Client: My target is a bacterial Dabb family protein, possibly a single domain of it, and my binder is a nanobody.

The target sequence is: MIKHIVFFKLSEDGMNQKDEIVNKLNNLKNEIDFIVDLEVGLNFAQEDRACDISLIVILNSKEDLEAYAVHDKHIPVVQFIKQYATESKVVDYEVK

The starting nanobody is: EVQLVESGGGLVQAGGSLRLSCVASGISLDGQLLAWYRQPPGNERDWVATILNRATKYADSVKGRFTVSRDNAKNTLYLQMNSLEPEDTATYYCWDIDDNIWGQGTLVTVSS

Predicted complex (target, then binder):
Amino acid sequence: MIKHIVFFKLSEDGMNQKDEIVNKLNNLKNEIDFIVDLEVGLNFAQEDRACDISLIVILNSKEDLEAYAVHDKHIPVVQFIKQYATESKVVDYEVK
Amino acid sequence: EVQLVESGGGLVQAGGSLRLSCVASGISLDGQLLAWYRQPPGNERDWVATILNRATKYADSVKGRFTVSRDNAKNTLYLQMNSLEPEDTATYYCWDIDDNIWGQGTLVTVSS
Repeated sequence: MIKHIVFFKLSEDGMNQKDEIVNKLNNLKNEIDFIVDLEVGLNFAQEDRACDISLIVILNSKEDLEAYAVHDKHIPVVQFIKQYATESKVVDYEVK
Repeated sequence: EVQLVESGGGLVQAGGSLRLSCVASGISLDGQLLAWYRQPPGNERDWVATILNRATKYADSVKGRFTVSRDNAKNTLYLQMNSLEPEDTATYYCWDIDDNIWGQGTLVTVSS
């Protein structure tokens, strides 16, 4: 199994849109049938190193990760987030 | 400086074909999540196609007519457009999603 983990930092305008970003990310589980599980979190801690939103996507394989990346339901969500995210970081790893 | 530059647009009759190119400089396209978008006159940008490695996905309106591909040796993303229709008239943009870089666009006009 694969974990795809993304952390986003948002602009000031992006913080005003955080609930819509969370809703769009959460809806991916309903729109992409091969997603095993999906979790979105809003950061509550105030630290210089903190990000604003976390996304965790669980997939069966690396092939499903690539299919997720190019999926027609995923791309509009990425386009929306790119208007508001100042930074994103990703870790992809296999679960043993 | 990192740039994406589209080319290959022009005027074509309905039923015709064009191949668009998007040449990257300052970055490698290898392993990047890449997309084609288009903006019809007076409208929003619409998604056309996405590619990551060998995985591809197409908008329903272009499926079977358009093919996205890339040549890593030439650092170029392609869009082969066949059986063009007047509704395909738009400015076409390439987007490197991972680095969030857009090209300037190339105009495609399909006459009836």

Where do they meet?

Consultant: On a mostly helical patch of the target: E66, A69, V70, I75, V78, Q79 and K82, plus D72 in a loop. All structures and binding outcomes here are computed predictions, not measurements. Numbering runs sequentially along each chain, without an antibody scheme.

The binder's CDR2 covers target E66, V70, D72 and I75, CDR1 meets A69, and CDR3 reaches V78, Q79 and K82, with framework residues helping. Each candidate is built on and compared with the reference, meaning the best design so far.

Client: Is predicted binding better after L52V, or not?

Consultant: It's worse. In the starting design, L52 of CDR2 rests against target E66. With the shorter valine, the binder cannot be placed reliably, so the contacts don't reveal why. The starting design remains the reference.

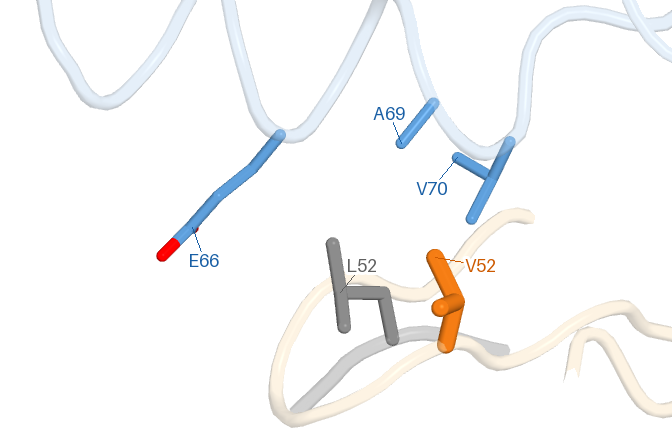
L52V beside target E66, A69 and V70, with the old side chain gray, the new one orange and target residues blue. These views use one predicted model apiece and draw its polar contacts as dashes; the discussion ignores those that don't recur across predictions.

Client: Could I51V give the binder a tighter hold?

Consultant: No, a looser hold is predicted. I51 in CDR2 only grazes target V70, and the valine variant has no dependable pose. Isoleucine may matter more for supporting the loop than for touching the target. It stays.

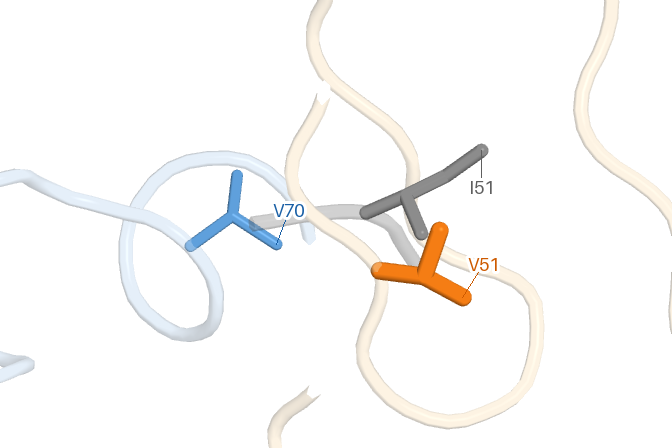
I51V shown with target V70.

Client: Which direction does binding move with I97V?

Consultant: Upward, in the prediction. This CDR3 position makes a backbone hydrogen bond with target K82 both before and after, so the contacts don't explain the gain from a smaller side chain. This candidate becomes the reference.

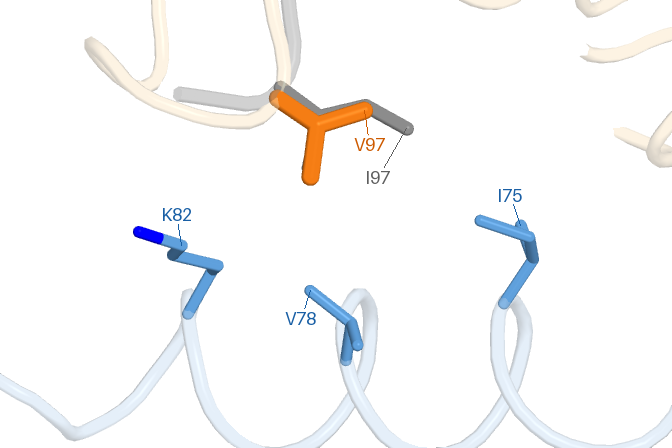
I97V shown with target I75, V78 and K82.

Client: Is binding preserved with A55Y and K57L together?

Consultant: No, predicted binding is greatly reduced. In CDR2, A55 lies against target E66 and V70, and K57 against V70 and D72. The variant's placement is uncertain. Tyrosine might crowd the site, or leucine might suit the acidic neighbor poorly, but the effects can't be separated. Neither mutation is kept.

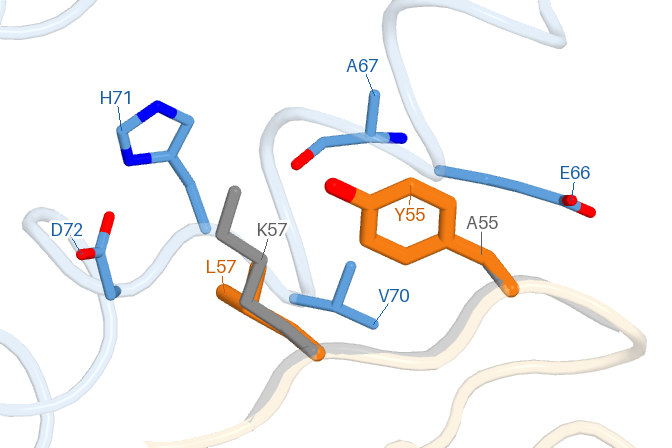
A55Y and K57L laid onto the earlier design's pose, with target E66, A67, V70, H71 and D72.

Client: Is binding better after I51W?

Consultant: No, it's predicted to be far worse. Isoleucine's marginal contact with target V70 gives way to an unreliable pose. Both a smaller and a much larger residue fare worse here, which suggests that CDR2 depends on the fit of I51.

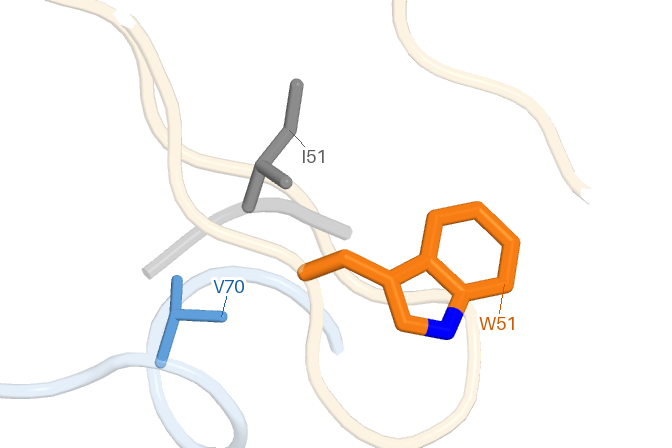
I51W shown with target V70.

Client: Could L33F with T50S tighten the hold?

Consultant: No, the modelled hold is much looser. L33 in CDR1 sits against target A69, and T50 in CDR2 against V70 and I75. No trustworthy arrangement emerges for the variant. Adding bulk at one position while removing a methyl at the other may spoil that nonpolar fit. Both mutations are dropped.

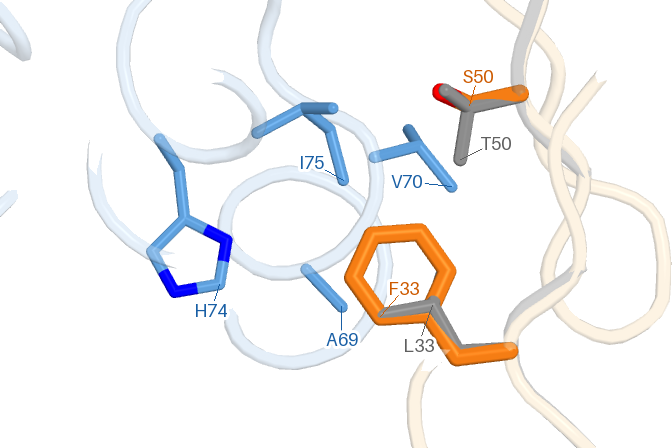
L33F and T50S laid onto the earlier design's pose, with target A69, V70, H74 and I75.

Client: Which way does binding move with L33I and K57V?

Consultant: Sharply downward, by prediction. The reference has L33 on target A69 and K57 along V70 and D72, while the variant's contacts are unresolved. Both new side chains branch close to the backbone, which may fit poorly, but neither can be blamed alone. The reference stands.

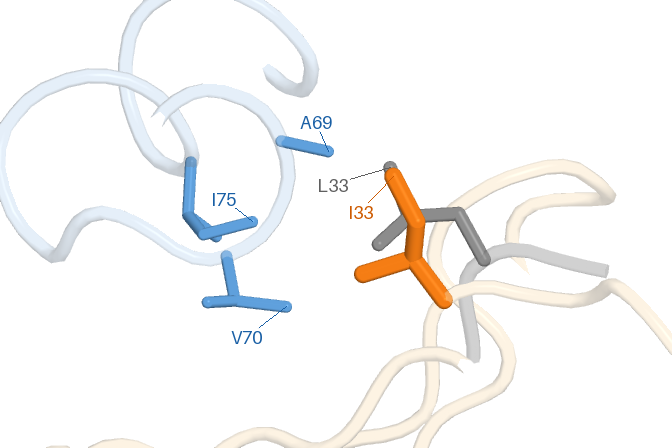
L33I shown with target A69, V70 and I75.

Client: Is binding preserved in the N100R variant?

Consultant: No, it's expected to fall steeply. N100 in CDR3 nestles against target K82, and with arginine the binder finds no convincing position. A long, positive side chain beside a lysine could bring repulsion or crowding. N100 stays.

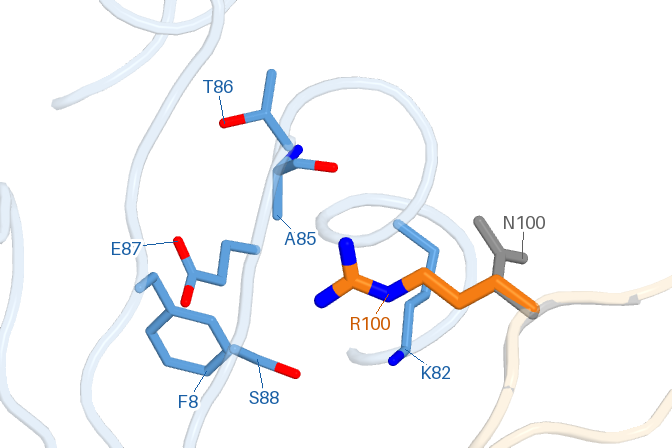
N100R laid onto the earlier design's pose, with target F8, K82, A85, T86, E87 and S88.

Client: Is binding better after T50R, or not?

Consultant: It's far worse in the prediction. Binder T50 touches target V70 and I75, a hydrophobic surface that probably accommodates a large charged residue badly. The new pose is too uncertain to confirm that, and the mutation is discarded.

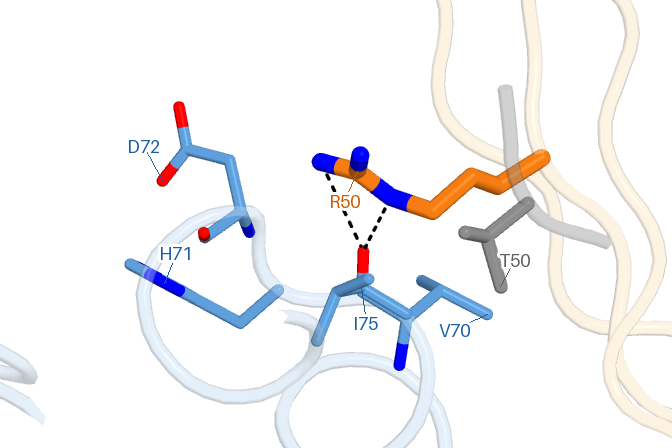
T50R shown with target V70, H71, D72 and I75.

Client: Could T56N give a tighter hold?

Consultant: No, a much looser one is predicted. T56 in CDR2 only brushes target V70, and the asparagine variant cannot be positioned with confidence. So faint a contact doesn't explain so large a loss. Threonine remains.

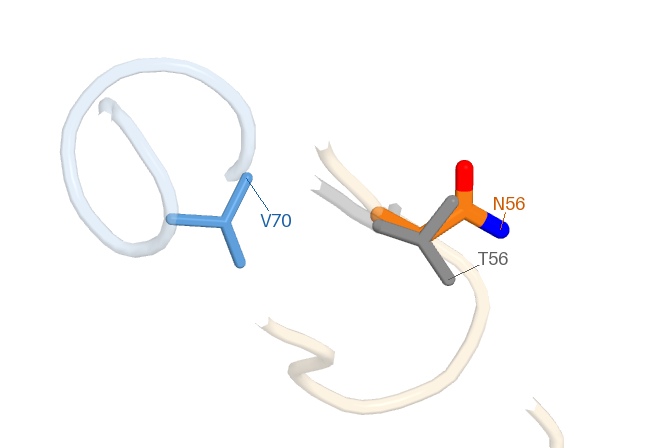
T56N shown with target V70.

Client: Which direction does binding take with K57S?

Consultant: Strongly upward, as modelled. Lysine lies along target V70 and D72. Serine gives up the D72 contact, stays against V70 and adds a hydrogen bond to the V70 backbone. Its short hydroxyl side chain plausibly anchors CDR2 better than a long, flexible lysine. The new reference carries I97V and K57S.

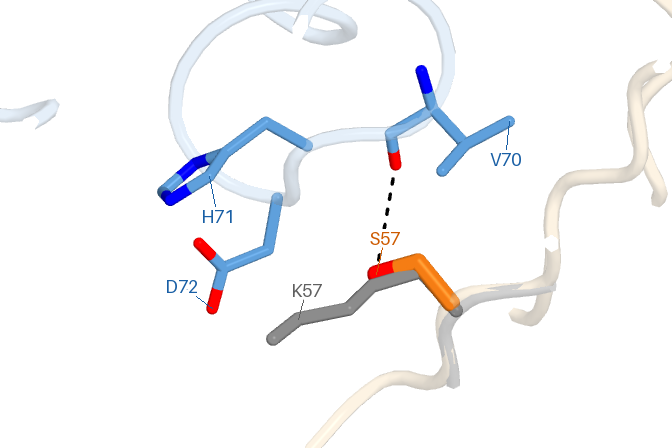
K57S shown with target V70, H71 and D72.

Client: Is binding preserved with S57N and D98E?

Consultant: No, computed binding is greatly reduced. Binder N57 keeps serine's contact with target V70 and the bond to its backbone. In CDR3, D98 has a backbone hydrogen bond with target K82, whereas E98 hardly reaches that residue. The lost bond is a plausible cause, though the larger asparagine could also contribute. Neither is carried forward.

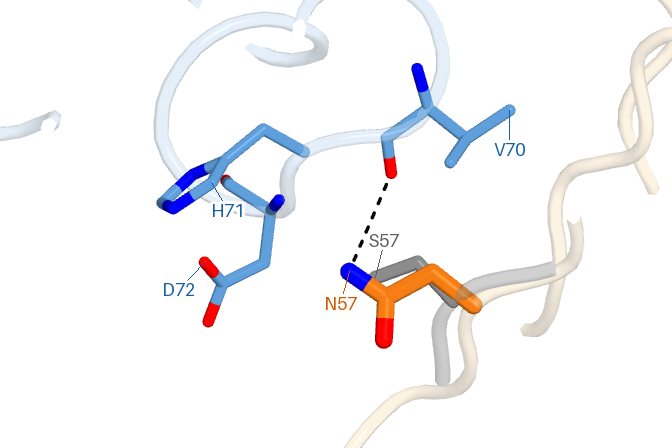
S57N shown with target V70, H71 and D72.

Client: On this reference, is binding better after L52V?

Consultant: No, it's again predicted to be worse. Leucine contacts target E66, and valine contacts both E66 and V70. Touching more of the target evidently doesn't guarantee a gain, and the contacts leave the loss unexplained. The reference is unchanged.

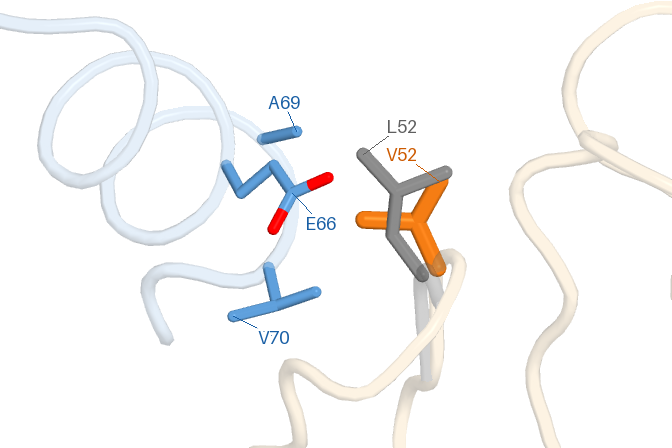
L52V shown with target E66, A69 and V70.

Client: Could T56F strengthen the hold?

Consultant: No, the predicted hold stays similar. Phenylalanine, like threonine, only skims target V70, so the ring apparently finds little extra surface to cover. The reference keeps T56.

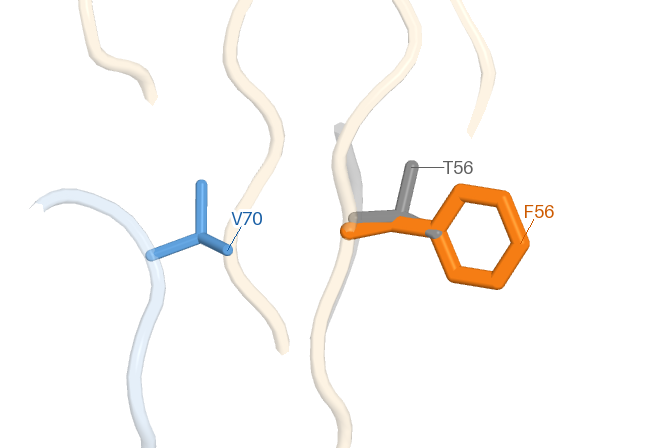
T56F shown with target V70.

Client: Which way does binding move with L52R?

Consultant: Nowhere much; the prediction stays about flat. Arginine keeps the contact with target E66 and adds a salt bridge to it. The cost of pulling those charges away from water may cancel their attraction. The mutation isn't adopted.

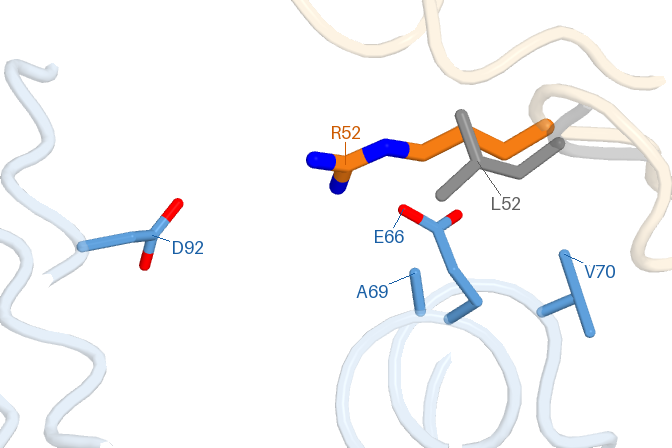
L52R shown with target E66, A69, V70 and D92.

Client: Is binding preserved when T50I and L52V come together?

Consultant: Preserved and improved, according to the prediction. Binder I50 meets target V70 and I75 just as threonine does, and V52 adds V70 to leucine's E66 contact. Since L52V alone does worse on this same reference, T50I makes the difference, at least alongside valine. Replacing a hydroxyl with hydrocarbon probably suits that hydrophobic patch. Both mutations enter the reference.

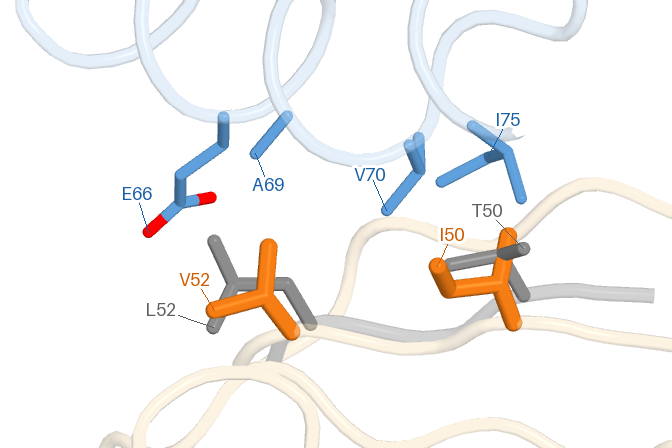
T50I and L52V shown with target E66, A69, V70 and I75.

Client: Which design is best overall?

Consultant: That one, carrying T50I, L52V, K57S and I97V. Its interface is modelled with confidence, and its predicted binding is far better than the starting design's.

Its sequence is: EVQLVESGGGLVQAGGSLRLSCVASGISLDGQLLAWYRQPPGNERDWVAIIVNRATSYADSVKGRFTVSRDNAKNTLYLQMNSLEPEDTATYYCWDVDDNIWGQGTLVTVSS

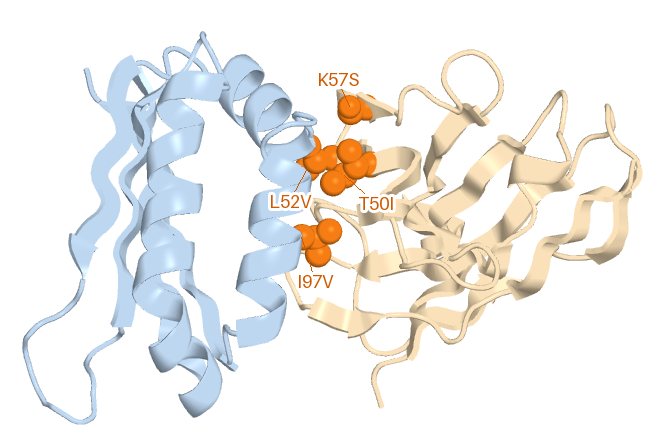
The whole final complex, with the target pale blue, the binder pale orange and side chains that differ from the start as orange spheres.

Client: So what does this target want from a binder?

Consultant: The predictions favor a compact CDR2 fitted around target V70. That means hydrophobic isoleucine at binder position 50, against V70 and I75, and small, polar serine at 57, bonding to the V70 backbone. Binder V52 and A55 cover target E66 and V70, while N53 hydrogen bonds to E66. Valine at 52 is favored only in company with I50.

In CDR3, they favor V97, D98 and N100, all tied to target K82 by hydrogen bonds involving backbone. The remaining support comes from binder L33 on target A69 and from aromatics: Y37 bonding to Q79, W47 on D72 and I75, and W95 across V78, Q79 and K82. No candidate varies those aromatics, so their importance is inferred from contacts alone.

The predictions argue against arginine at binder position 50 or 100, asparagine at 56, and shrinking or enlarging I51. More tentatively, since they appear only in pairs, they disfavor replacing L33 or D98, a bulky residue at 55, and leucine, valine or asparagine at 57. An added salt bridge or peripheral ring brings no clear predicted benefit. Snug nonpolar packing and hydrogen bonds to the backbone appear to suit this target best.